The starting design was a 121-residue nanobody (VHH) that sat against helices and loops of its target, a 4a-hydroxytetrahydrobiopterin dehydratase from Malassezia.

Target sequence: MTTQWADQNCVPCSKKAIRELGLQRLTPDETQTKLQQLEPGWTLMPQPQIGSATTMLPNALQKVYKFRNFATASEFASAIGKEADAQGHHPAILLEWGSVGVWWWSHALEGLHDNDFIMASRTDRLAASAPGLKA

Starting design: ELQLVESGGGLVQAGGSLTVSCAASGSTDSISYSGWSRQAPGKERELVAEINDLDITNYADTVKGRFTISRDNAKNTLYLQMNSLKPEDTAMYYCAATTDDRPGIIKYDYWGQGTQVTVSG

Residues are numbered sequentially along each chain, not by an antibody scheme. The binder's first two variable loops, CDR1 and CDR2, gathered around target Glu110, with CDR2 also reaching target Lys15, Ile18 and Arg25. CDR3 and framework Leu47 lay along the target loop containing Thr54, Thr55 and Met56. None of these binders was made or assayed; all structures and binding effects were computed.

The first mutant, Asp53→Thr in CDR2, was predicted to perform worse than the starting design. Asp53 had formed a salt bridge with target Lys15, which neutral threonine cannot do. Losing that pairing was a plausible cause, although the mutant could not be placed reliably on the target. The starting sequence remained the working design, the best so far and the basis for the next mutant.

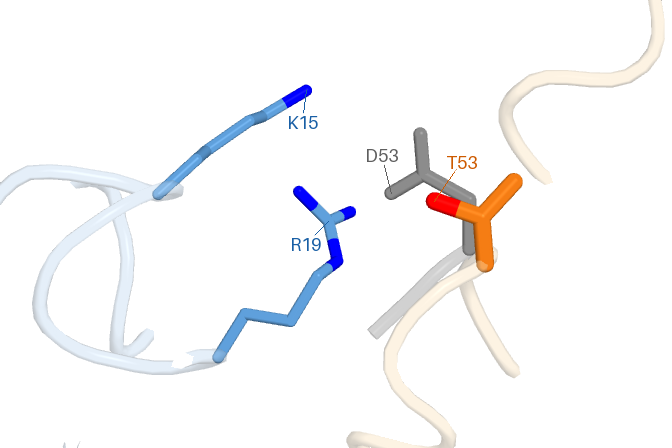
Asp53→Thr laid onto the earlier design's pose, with the old side chain gray, the new one orange, and target Lys15 and Arg19 blue. Each close-up shows one of several predicted models, with close polar atoms joined by dashes; the text counts only contacts that most of the models share.

With Arg102→Gly in CDR3, the binder was expected to bind less strongly. Arg102 had made no lasting contact with the target, and the mutant's position was uncertain, so contacts offered no explanation. Glycine may have made the loop too flexible. Arginine was retained.

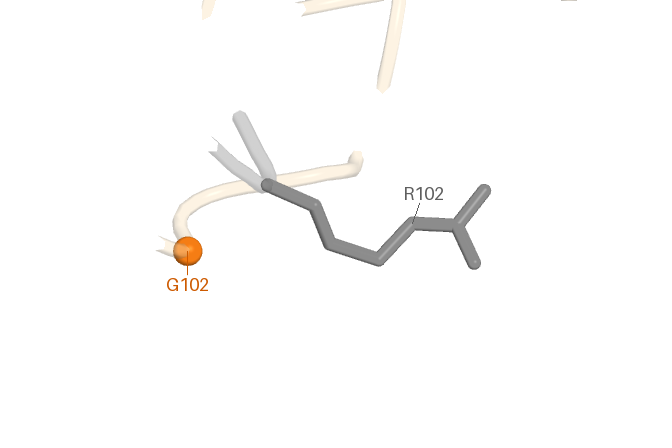
Arg102→Gly, with no target residue close enough to draw.

Together, the CDR2 mutations Ile56→Phe and Asn58→Arg made predicted binding weaker. Ile56 had rested against target Leu109 and Glu110, while Asn58 had hydrogen-bonded to target Arg25 and Glu110 and touched Met56. No dependable binding arrangement emerged for the mutant. Crowding, or repulsion from target Arg25, might have been responsible, but neither mutation could be blamed individually. Both were discarded.

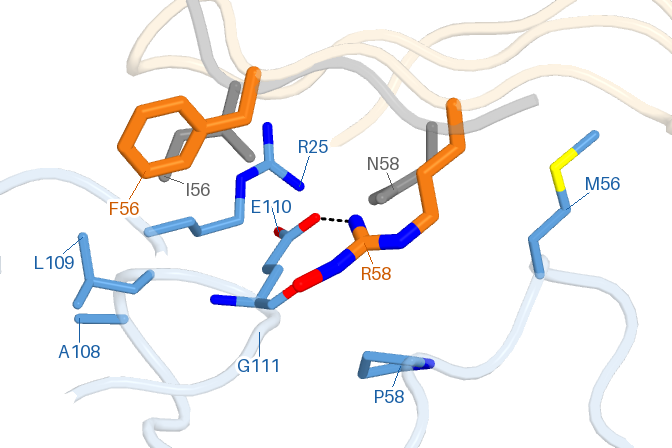
Ile56→Phe and Asn58→Arg, with target residues including Arg25, Met56, Leu109 and Glu110.

The CDR1 mutant Tyr33→Lys was predicted to perform far better than the working design. Tyrosine had lain against target Glu110 and hydrogen-bonded to it; lysine formed a salt bridge instead. Elsewhere, binder Ile106 gained a backbone hydrogen bond with target Thr55, while binder Asp101 lost its salt bridge to target Lys15. The improvement probably came from giving the target's glutamate an oppositely charged partner. Lys33 was carried forward.

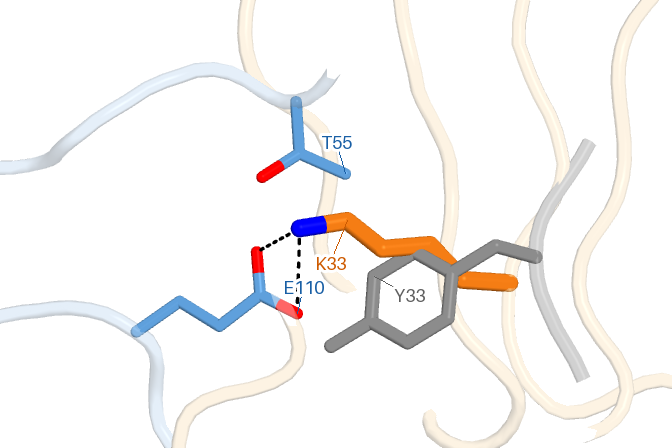
Tyr33→Lys beside target Thr55 and Glu110.

When CDR2 carried Glu50→Tyr, the binder was expected to bind far less strongly. Glu50 had sat close to the like charge of target Glu110, but had also hydrogen-bonded to the backbone of target Met56. Tyrosine exchanged that bond for one to Glu110, and binder Leu47 lost contact with target Thr54 and Thr55. The larger side chain apparently disturbed the fit against this loop, and Glu50 stayed.

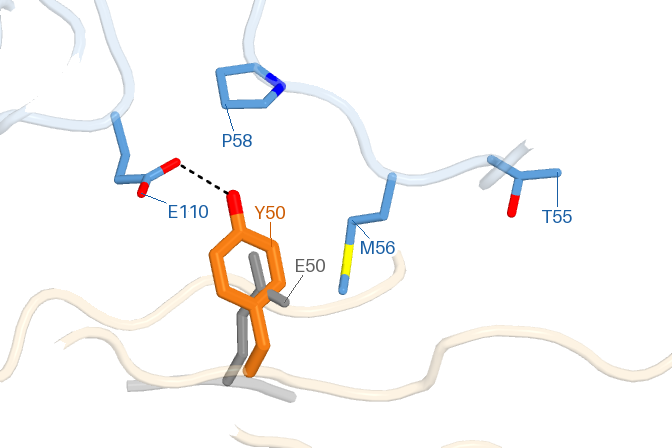
Glu50→Tyr among target Thr55, Met56, Pro58 and Glu110.

Ile106→Thr in CDR3 made predicted binding stronger. Both residues nestled against target Gln49, Ala53 and Leu57 and made backbone hydrogen bonds with target Thr54 and Thr55. New hydrogen bonds appeared elsewhere, between binder Asn52 and the backbone of target Ala108, and between the backbone of binder Gly104 and target Gln47. A smaller, more polar side chain may have let the loops settle together. Thr106 joined the working design.

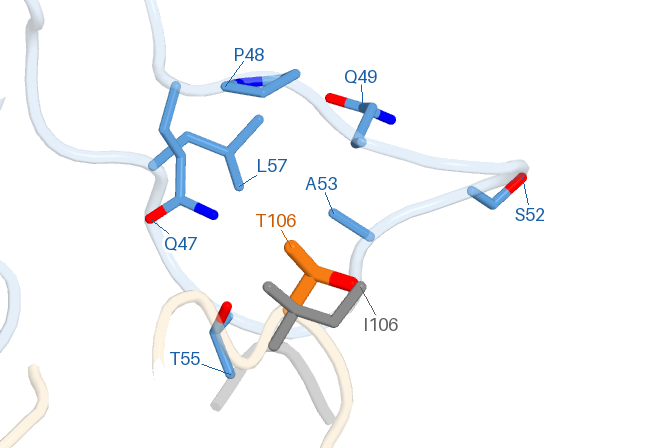
Ile106→Thr, with target residues including Gln47, Gln49, Ala53, Thr55 and Leu57.

The CDR2 mutant Thr57→Ile was computed to perform about on par with the working design. Either residue hydrogen-bonded to target Arg25 through its own backbone, which probably explained why the exchange of side chains mattered little. The working design was left unchanged.

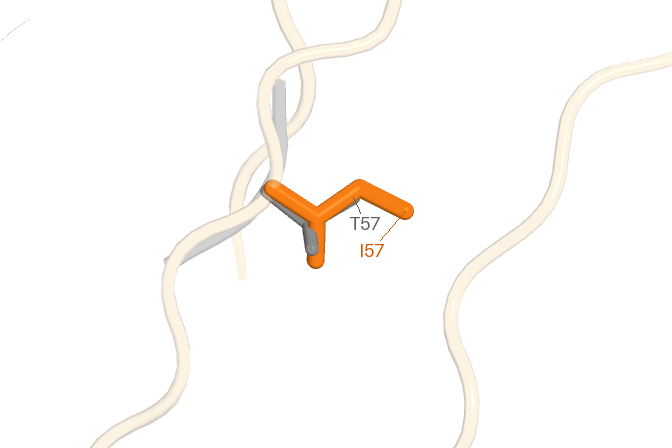
Thr57→Ile, with no target residue near enough to be shown.

Given Glu50→Lys, the binder was predicted to hold the target far less tightly. Lysine kept the contacts with target Met56 and replaced the like-charge encounter with a salt bridge to target Glu110. However, binder Lys33 lost its own bridge to that residue, binder Leu47 parted from target Thr55, and binder Gly104 lost its bond to target Gln47. The two lysines seemed to compete for one partner, showing how removing an apparent repulsion can cost more than it gains. The mutation was dropped.

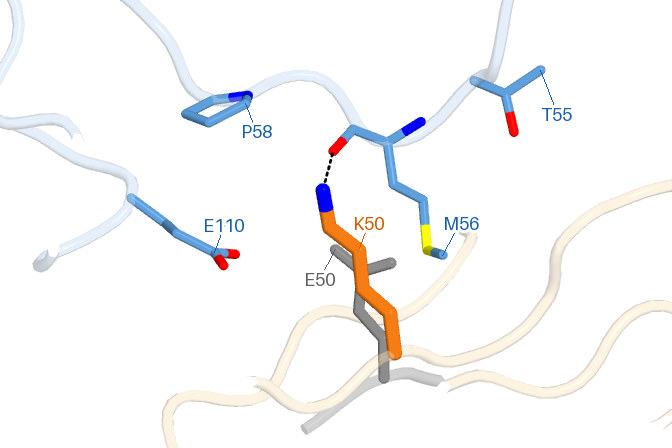
Glu50→Lys among target Thr55, Met56, Pro58 and Glu110.

Combining Leu54→Gln and Tyr59→Ala in CDR2 made modelled binding far weaker. Leu54 had fitted against target Lys15, Ile18, Arg19 and Ala108. Glutamine still touched Lys15 and hydrogen-bonded to Arg19, but left Ile18 and Ala108. Binder position 59 only grazed target Met56 before and after. Lost hydrophobic packing was a reasonable suspect, though removing the tyrosine ring could also have unsettled the nanobody itself. Neither mutation was kept.

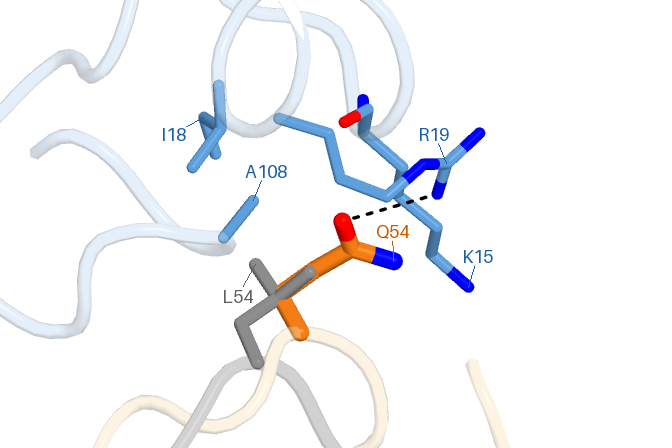
Leu54→Gln facing target Lys15, Ile18, Arg19 and Ala108.

Against the target, the CDR2 mutant Asn52→Thr was predicted to do about as well as the working design. Threonine remained in contact with target Glu110 but lacked asparagine's hydrogen bonds to that residue and to the backbone of target Ala108. Those bonds seemed to add little, perhaps because polar groups must give up bonds to water to form them. Asn52 remained.

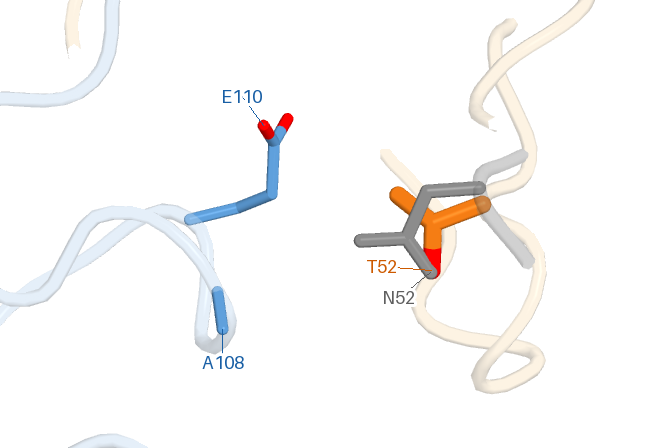
Asn52→Thr beside target Ala108 and Glu110.

With Thr57→Pro, the binder was expected to bind less strongly. The backbone hydrogen bond to target Arg25 survived, and binder Ile105 even gained one to target Thr55, so the contacts did not account for the decline. Since isoleucine had been tolerated here, proline's restricted backbone may have strained CDR2. It was not adopted.

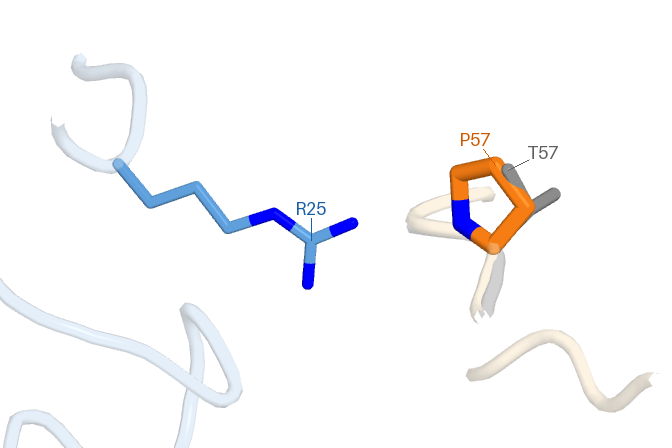
Thr57→Pro near target Arg25.

Tyr108→Glu in CDR3 weakened predicted binding. Tyrosine had lain across target Thr54 and Thr55, with its backbone hydrogen-bonded to the former, whereas glutamate made no persistent contact. Some CDR2 contacts shifted as well. A flexible, charged side chain was probably a poor substitute for a broad ring against the threonines, and Tyr108 was retained.

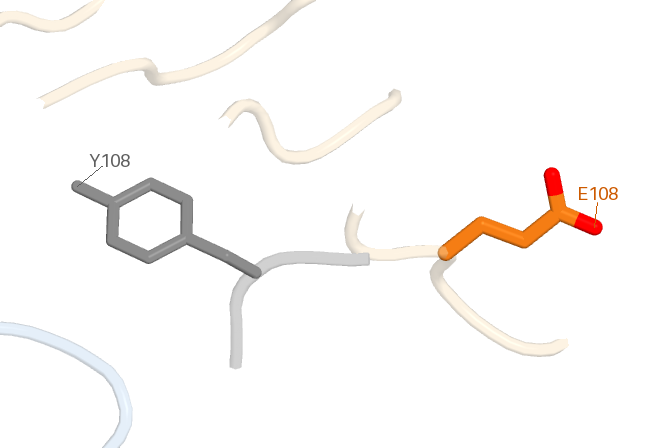
Tyr108→Glu, with the old binder laid onto the new pose and no target residue close enough to draw.

The Thr106→Leu mutant was computed to perform worse than the working design. Leucine preserved threonine's own contacts, but hydrogen bonds disappeared between binder Asn52, Gly104 and Lys107 and target Ala108, Gln47 and Ser52, respectively. Taken with the earlier isoleucine, this suggested that a larger hydrophobic residue here hindered the surrounding fit. Thr106 stayed.

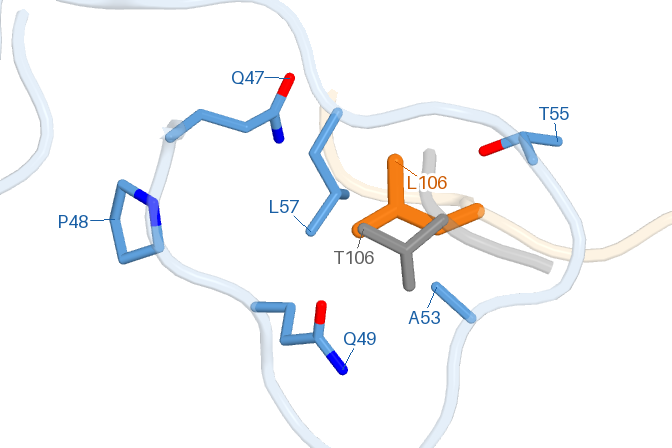
Thr106→Leu, with target residues including Gln47, Gln49, Ala53, Thr55 and Leu57.

When Leu54→Val and Thr57→Ile were introduced together, the binder was expected to bind more strongly. Valine kept leucine's contacts with target Lys15, Ile18 and Arg19 but no longer reached Ala108, while Ile57 preserved the backbone bond to target Arg25. Binder Ile56 regained contact with target Glu110, and the backbone of binder Ile105 bonded to target Thr55. Because Thr57→Ile alone had changed little, the compact valine probably drove the gain, either by itself or in concert with Ile57. Both mutations entered the working design.

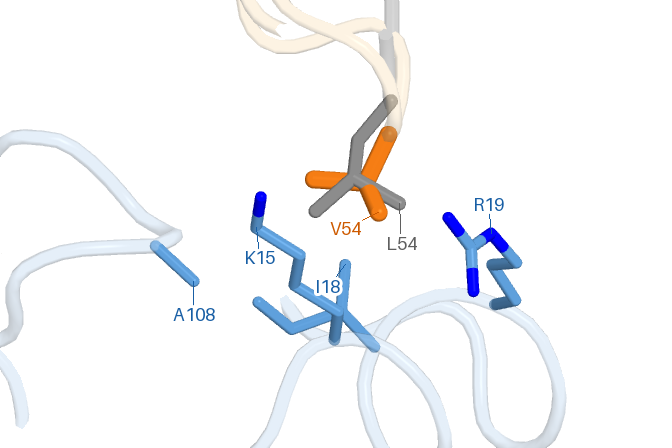
Leu54→Val facing target Lys15, Ile18, Arg19 and Ala108.

Tyr108→Val made predicted binding far weaker. Valine maintained the contacts with target Thr54 but, unlike tyrosine, did not cover target Thr55. Binder Gly104 and Ile105 lost their backbone hydrogen bonds to the target, and binder Thr106 parted from target Gln49. A restored salt bridge between binder Asp101 and target Lys15 did not compensate. As with glutamate, the loss of the ring's broad surface seemed costly, and tyrosine was kept.

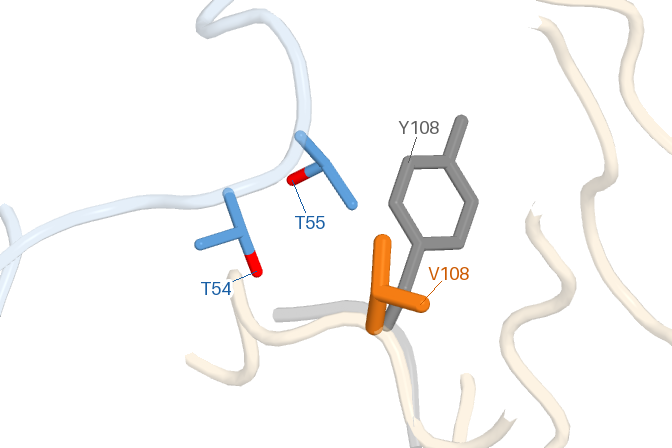
Tyr108→Val beside target Thr54 and Thr55.

The CDR3 mutant Ile105→Asn was predicted to perform roughly level with the working design. Isoleucine had made a backbone hydrogen bond to target Thr55, which asparagine merely brushed, and binder Thr106 lost contact with target Gln49. These particular contacts appeared dispensable, but the mutation offered no advantage and was left out.

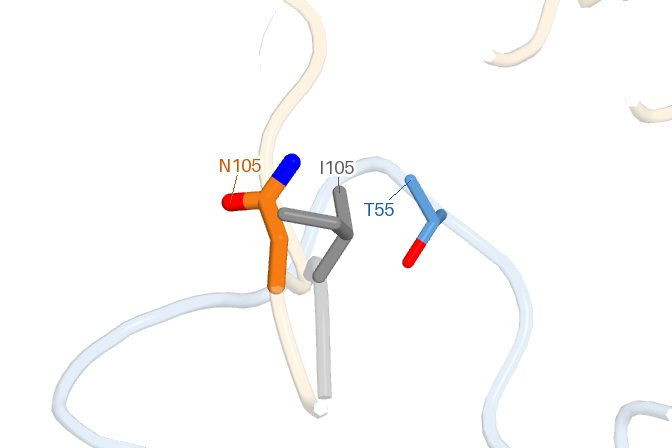
Ile105→Asn near target Thr55.

The best design overall carried Tyr33→Lys, Leu54→Val, Thr57→Ile and Ile106→Thr. It was predicted to bind far better than the starting design, and its interface was modelled with confidence.

Final design: ELQLVESGGGLVQAGGSLTVSCAASGSTDSISKSGWSRQAPGKERELVAEINDVDIINYADTVKGRFTISRDNAKNTLYLQMNSLKPEDTAMYYCAATTDDRPGITKYDYWGQGTQVTVSG

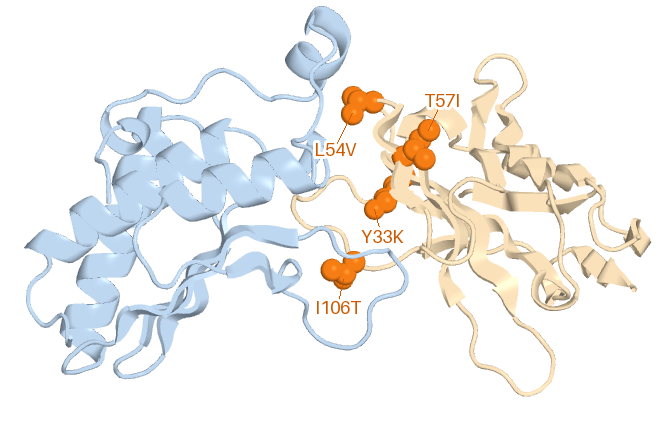
The whole final complex, with the target pale blue, the binder pale orange, and side chains that differ from the start as orange spheres.

The predictions favored a binder that engaged three parts of this target. Around target Glu110, they favored a positive lysine at binder position 33, with binder Glu50 left to hydrogen-bond to the backbone of target Met56 despite the nearby like charge. On the target helix bearing Lys15, Ile18 and Arg19, they favored an acidic binder residue at 53 and a compact hydrophobic one at 54, with valine seen only alongside Ile57. Along the target loop from Gln47 to Leu57, they favored backbone pairing with CDR3, supported by the binder's small, polar Thr106 and aromatic Tyr108.

Binder positions 52, 57 and 105 allowed some latitude. The predictions argued against tyrosine or lysine at 50, threonine at 53, proline at 57, glycine at 102, larger hydrophobic residues at 106 and loss of the ring at 108, as well as the pairings of Phe56 with Arg58 and Gln54 with Ala59.